Our target was a DUF3052 domain-containing protein from Cytophagales, possibly just one domain of it, and our binder was a helical miniprotein of 87 residues.

Target sequence: MDPLLKKLNYKENTKIFIGNAPKDLDEKMKDWIDQGLVTNLPQEAGFFLFFAQTEEEIRVNYEAVHANIQNDEIFWMAYPKGTSKKYKAVINRDKGWAFLGKSGFEGVRQVAIDEDWSALRLRKLEFIKKLTRKNRMTLA

Starting binder: MTAEEFVKVLGELSKEELDILQNALLFYAGTDESPEEYKKKSAEEILSILEKAKYYLEEDEILKEDNPDEYEFLHKFLSEVIEAFKQ

The predicted pose of the binder on its target:
């Protein structure tokens, strides 16, 4: 298994839907496509990975396929790191998530994809058995 | 423990262990530093970062459930190093 997919909690035999992937990850994305892991049909996917450089892109990516991310599918939103030399970072751990919070999602895990991109895993509050964090997206 | 000793401890981690720790420090404490950057911090600053991370880690029932081996590594590492800074 690709180490990045392992980091992202990928489960074998799950199809991946990818939204707005940056060109600098084209080789990685092509590798996943060549392995038959990727679908362009969001209703077939159990794993969603989006890339967003702005709050508007978070909203647009989500709204395009939101009907297919309501049953606790694996959902990651990647965004540029503050340390990136290639991308302007306007989203960070604490900012940019109000729309998804209003849509009922909490950020539950964060990983580095590479030197330029972080990813936040999102789950709907209704599927989280116990959430004790006081700083919640859904309460913002 | 000193900042230099902490950087040495980070250097003894496997690549996977360091990645897990760095992701956790960013998520829980908001710190996105390479290991060498900790040489520029006081022991008190480093201890503050580690204690903040441990506090939120202990509240994170989702990580305990979804990635228990990561949780166990992080909890053990942070507990031991925090204790070393306090001595």

The site centred on the target strand from Gly107 to Ala112 and was ringed by basic residues, including Lys7, Arg93, Arg121 and Arg133. Every structure here was computed, and every effect rests on a model's assessment of the interface, with nothing measured. Each trial was compared with the parent sequence, meaning the best design up to that point.

## Trial 1: D32E

We begin with D32E, where predicted binding stayed put. The binder's loop residue Asp32 had no steady contact, while the longer glutamate hydrogen-bonded to the backbone of target Gly82 and touched Thr83. That brought no clear gain, and the parent sequence stood.

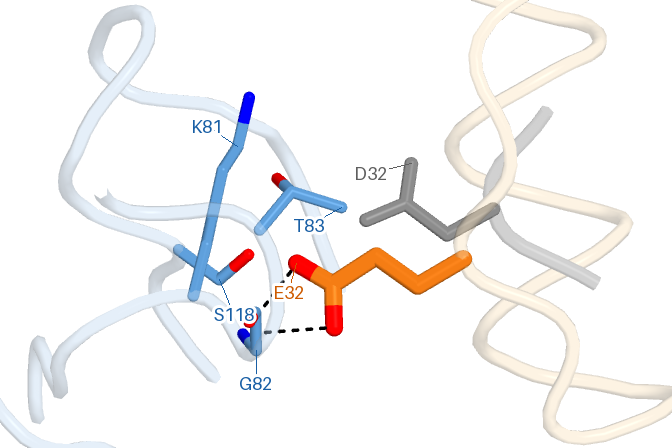
D32E near target Lys81, Gly82 and Thr83, with the old side chain gray, the new one orange and target residues blue. Each close-up shows one of several predicted models, with close polar atoms joined by dashes; the description keeps to bonds found in a majority of the models.

## Trial 2: L26V

Carrying L26V, the binder was predicted to bind like the parent sequence. Valine rested against target Gln110 as leucine had, and binder Tyr56 picked up target Lys134. A smaller aliphatic group apparently sufficed on this second helix, but the mutation was not kept.

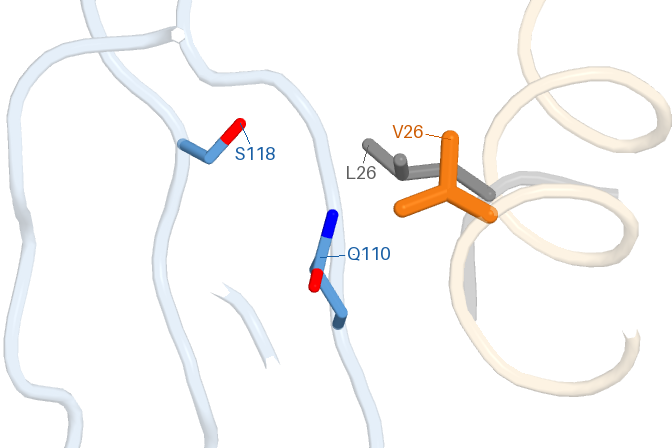
L26V beside target Gln110 and Ser118.

## Trial 3: F27Y

For F27Y, the binding outlook was likely negative. Binder Phe27 had lain across target Gly107 through Gln110 and Arg133, with a backbone hydrogen bond to Arg93. With tyrosine, the model could not place the binder reliably. Perhaps the added hydroxyl found neither room nor a partner.

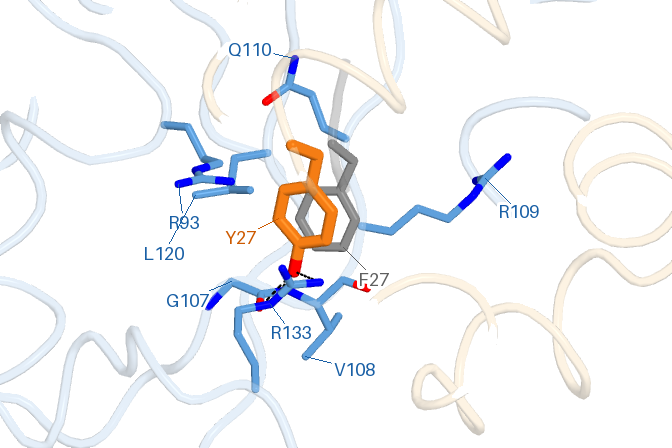
F27Y with target Arg93, Gly107 through Gln110, and Leu120.

## Trial 4: N23Y and F27Q

Following N23Y and F27Q, the complex was predicted to be less stable. Binder Asn23 had touched target Val111 and hydrogen-bonded to the Ala112 backbone, and the variant had no trustworthy pose. Either crowding at 23 or losing the ring at 27 could have been responsible.

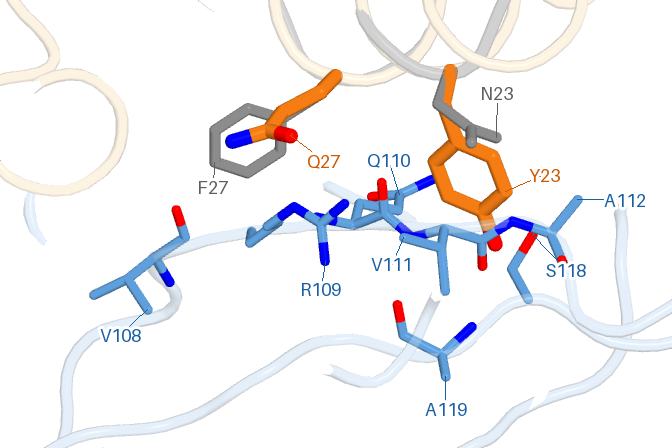
N23Y and F27Q laid onto the earlier pose, with target Val108 through Ala112.

## Trial 5: D19E and L63N

With D19E and L63N, predicted binding moved downward. Binder Asp19 had formed a salt bridge with target Lys7, and Leu63 had only grazed target Arg109. The variant's placement was uncertain, so we could not tell whether the longer acid or the lost hydrophobic group mattered.

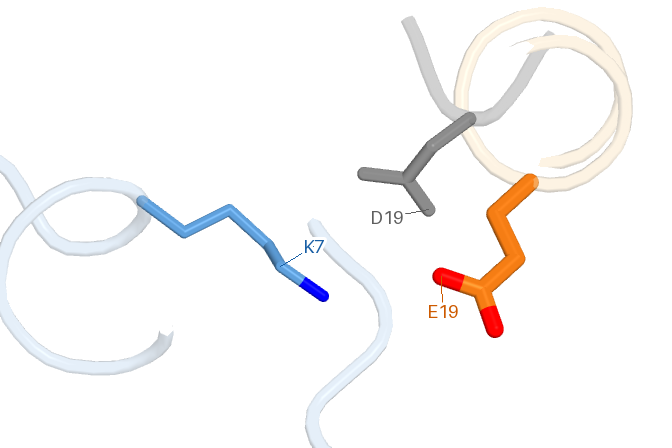
D19E beside target Lys7.

## Trial 6: D19T and I62W

D19T and I62W yielded a looser predicted binder, with no dependable pose. Threonine removed the charge that paired with target Lys7, while bulky tryptophan replaced an isoleucine nestled against target Val108 and Ile128. Either could have done the damage.

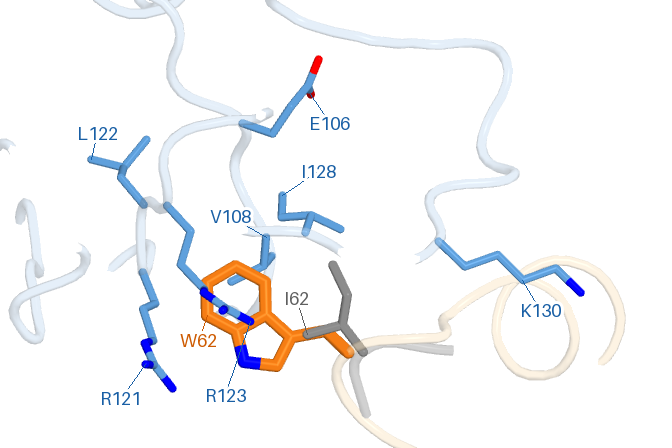
I62W laid onto the earlier pose, with target Val108, Arg123 and Ile128.

## Trial 7: N67S

On N67S, predicted binding went down, and the model no longer settled on a complex. Binder Asn67, in a loop, had only brushed target Asn9 and Arg109, so its contacts hardly explained the loss. It may have helped shape that loop.

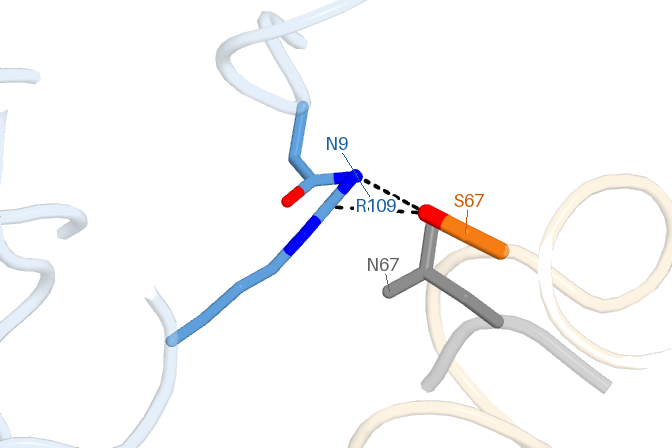
N67S near target Asn9 and Arg109.

## Trial 8: E70R

Carrying E70R, the binder was expected to bind worse than the parent sequence. Binder Glu70, on the sixth helix, had made a salt bridge with target Arg109. Reversing the charge presumably turned attraction into repulsion, and no convincing pose emerged.

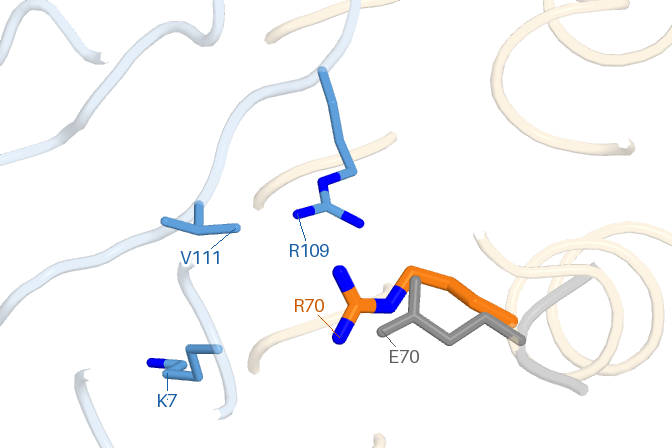
E70R with target Lys7, Arg109 and Val111.

## Trial 9: L26I and E61S

The outlook for L26I with E61S was likely neutral. Isoleucine kept the contact with target Gln110, and binder position 61 had no lasting contact before or after. Binder Tyr56 came against target Arg133, without evident benefit. We still held the starting sequence.

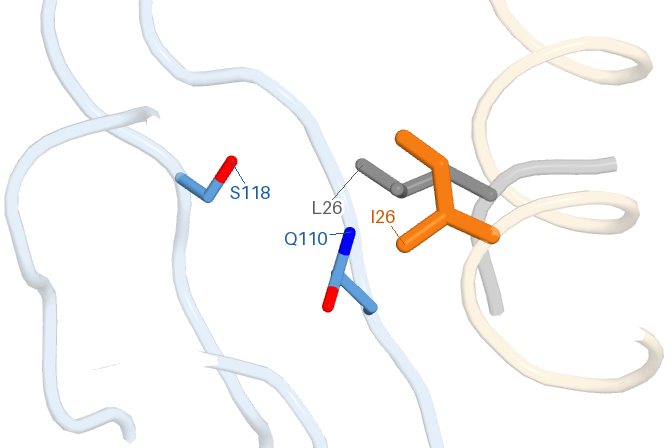
L26I beside target Gln110 and Ser118.

## Trial 10: D32E and D66E

Following D32E and D66E, the modelled complex was more stable. Binder Glu32 skimmed target Lys81 through Thr83, and Glu66 kept the salt bridge that Asp66 had made with target Arg121. Since D32E alone had been neutral, D66E or the combination probably helped, perhaps because the longer acid reached the arginine more comfortably. Both mutations entered the parent sequence.

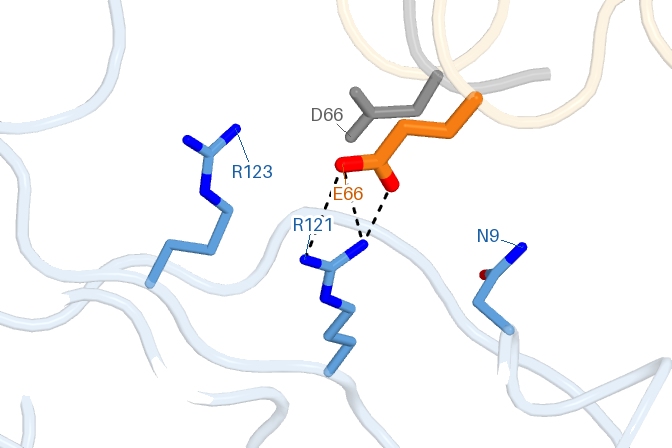
D66E with target Asn9, Arg121 and Arg123.

## Trial 11: N23S

With N23S, predicted binding moved upward. Serine preserved the asparagine's hydrogen bond to the target Ala112 backbone and its contact with Gln110, but let go of Val111. Binder Asp19 now touched Ala112 too, suggesting that the smaller side chain let the helix settle closer. N23S was carried forward.

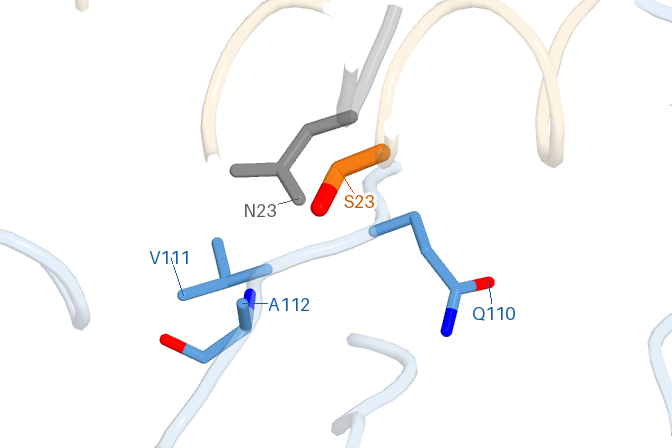
N23S against target Gln110, Val111 and Ala112.

## Trial 12: E66N

E66N yielded a far looser predicted binder. Binder Glu66 had paired with target Arg121, and with neutral asparagine the model found no reliable arrangement. Both acids had supported that salt bridge, so charge seemed to be the essential feature.

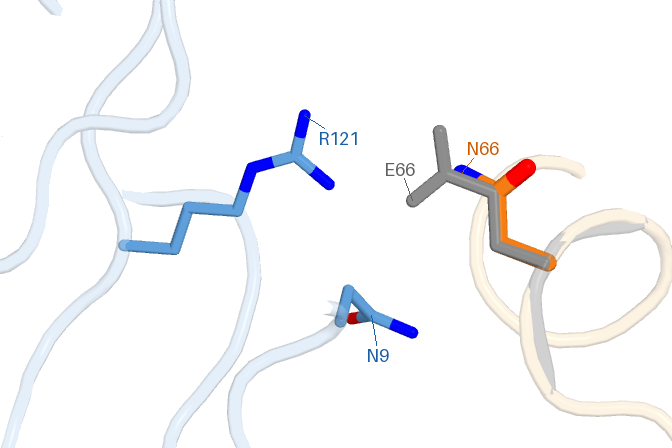
E66N laid onto the earlier pose, with target Asn9 and Arg121.

## Trial 13: F27M and E32P

On F27M with E32P, predicted binding went down sharply. Methionine retained the backbone bond to target Arg93 and contact with Val108 and Arg109, but lost Gly107, Gln110 and Leu120. Proline gave up the hydrogen bond that binder Glu32 had by then made to the target Gly82 backbone. The two losses could not be separated.

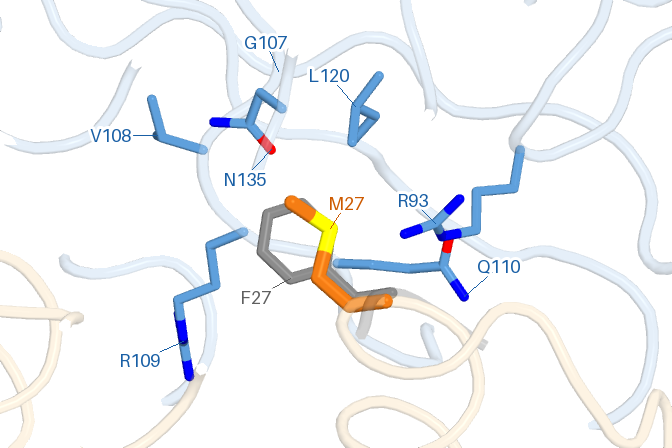
F27M with target Arg93, Gly107 through Gln110, and Leu120.

## Trial 14: F27H and Y28W

Carrying F27H and Y28W, the binder was predicted to bind far worse than the parent sequence. Histidine added a hydrogen bond to the target Val108 backbone and reached Arg133, but left Gly107 and Leu120. Binder position 28 only grazed target Arg93 either way. A polar ring may have been a poor substitute for phenylalanine, though the tryptophan could also have contributed.

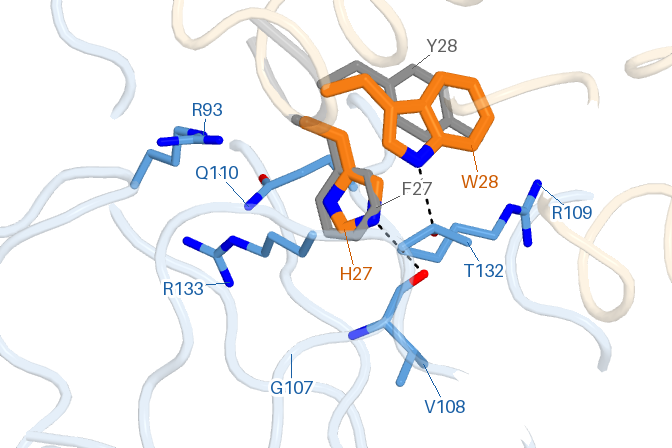
F27H and Y28W with target Arg93, Val108 and Arg133.

## Trial 15: Y56E and E59T

For Y56E and E59T, both on the fourth helix, the binding outlook was likely positive. Binder Tyr56 had leaned on target Lys134, whereas glutamate just brushed Arg133. Thr59 hydrogen-bonded to target Thr132, which Glu59 had scarcely touched in the parent sequence, and binder Ile62 regained contact with target Ile128. The new bond, or an acid near this basic loop, might explain the gain. Both mutations joined the parent sequence.

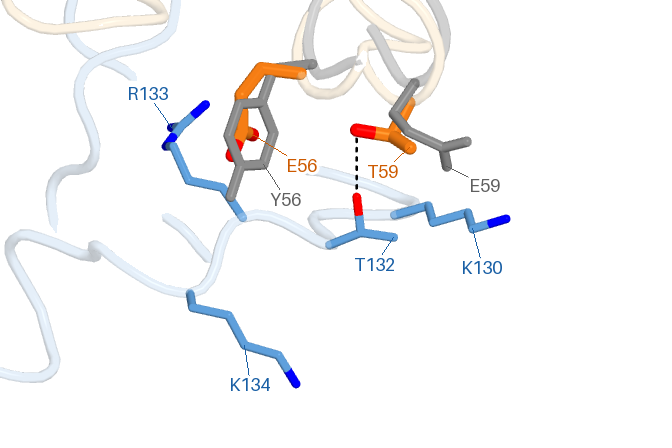
Y56E and E59T beside target Thr132, Arg133 and Lys134.

## Trial 16: L26F and E70S

Following L26F and E70S, the modelled complex was far less stable. Phenylalanine spread beyond target Gln110 to Tyr79, Asn92 and Arg93, but serine lost the salt bridge to target Arg109. Binder Ser23 shifted from target Gln110 to Val111, and binder Ile62 left target Ile128. The missing charge fitted what we saw with E70R, but the larger ring may also have displaced the binder.

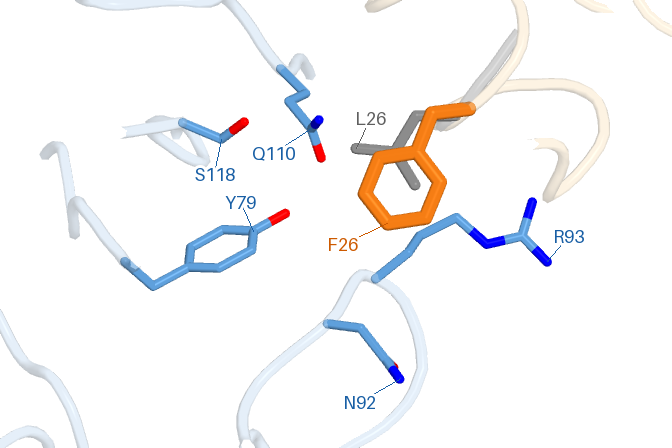
L26F with target Tyr79, Asn92, Arg93 and Gln110.

## Trial 17: F27W

With F27W, predicted binding moved downward. Tryptophan kept the phenylalanine's contacts and also pressed against target Arg93 and Arg133. Binder Glu32 and Thr59 gained contacts too, but Asp19 lost target Ala112 and Ser23 lost target Gln110. The bigger ring may have levered that stretch of helix away.

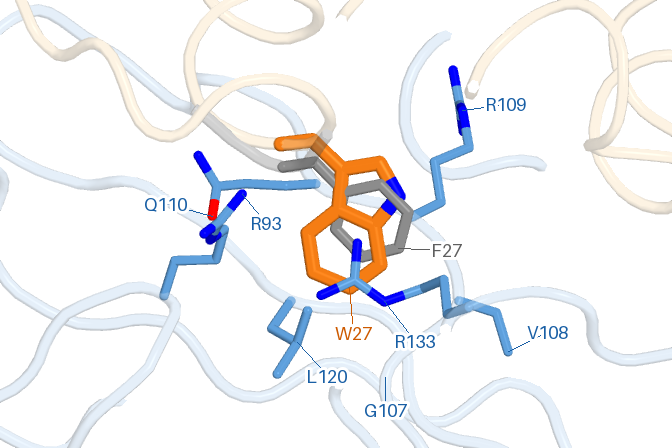
F27W with target Arg93, Gly107 through Gln110, Leu120 and Arg133.

## Trial 18: E32N and N67Q

E32N and N67Q yielded a far looser predicted binder. Asn32 lost the hydrogen bond to target Gly82, merely skimming Lys81 and Thr83, while Gln67 lay against target Arg109 as Asn67 had. Binder Asp19 slipped off target Ala112, and binder Ser23 traded target Gln110 for Val111. Neither mutation could be singled out.

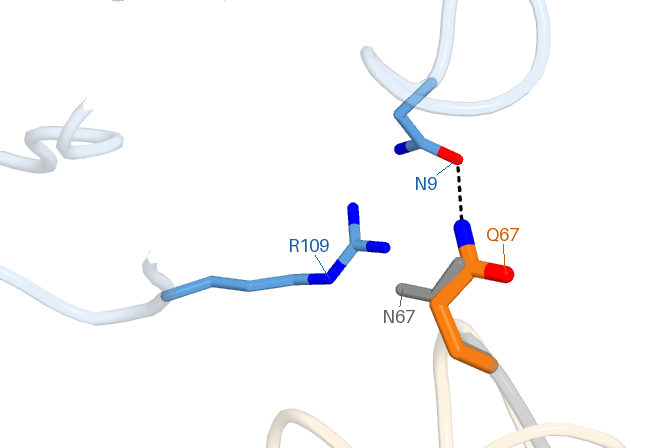
N67Q near target Asn9 and Arg109.

## Trial 19: N67V

On N67V, predicted binding went down. Valine still touched target Arg109, and binder Thr59 added a backbone hydrogen bond to target Thr132, so the contacts did not account for the result. As with serine and glutamine, the loop may have missed asparagine's particular geometry.

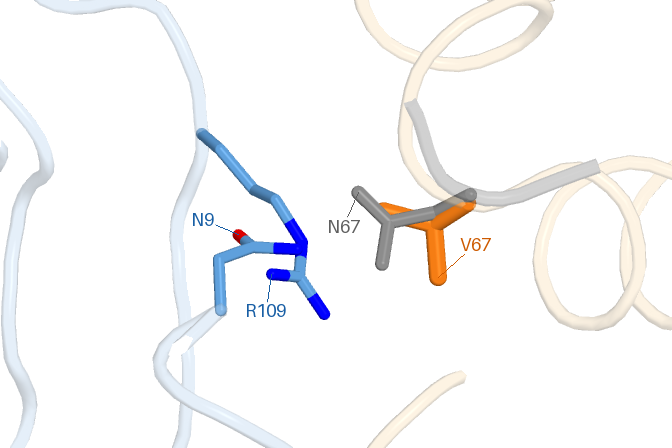
N67V near target Asn9 and Arg109.

## What the target wanted

The best design came from trial 15 and carried N23S, D32E, Y56E, E59T and D66E. Its interface was modelled with confidence, and its predicted binding was far better than at the start.

Final binder: MTAEEFVKVLGELSKEELDILQSALLFYAGTEESPEEYKKKSAEEILSILEKAKYELETDEILKEENPDEYEFLHKFLSEVIEAFKQ

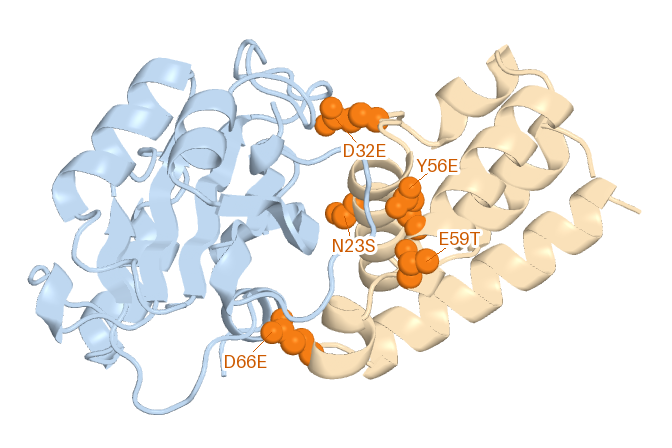
The final complex, with the target pale blue, the binder pale orange and side chains differing from the start as orange spheres.

The predictions favored phenylalanine at binder position 27, covering target Gly107 through Gln110 and Leu120. Beside it, they favored a small hydrogen-bonding serine at 23, facing the target Ala112 backbone, and accepted leucine, valine or isoleucine at 26. Binder Ile62 supplied hydrophobic contact with target Val108 and Ile128.

Around that core, they favored acids facing the target's bases: binder Asp19 with Lys7, Glu66 with Arg121, and Glu70 with Arg109. The preferred design also kept binder Asn67, placed Glu32 by target Gly82, and combined Glu56 with a Thr59 that bonded to target Thr132.

They argued against enlarging or replacing binder Phe27, removing the charge at 66, reversing it at 70, or substituting Asn67. Extra bulk at binder positions 23, 26 and 62 was also suspect, although it was only ever tried alongside another mutation.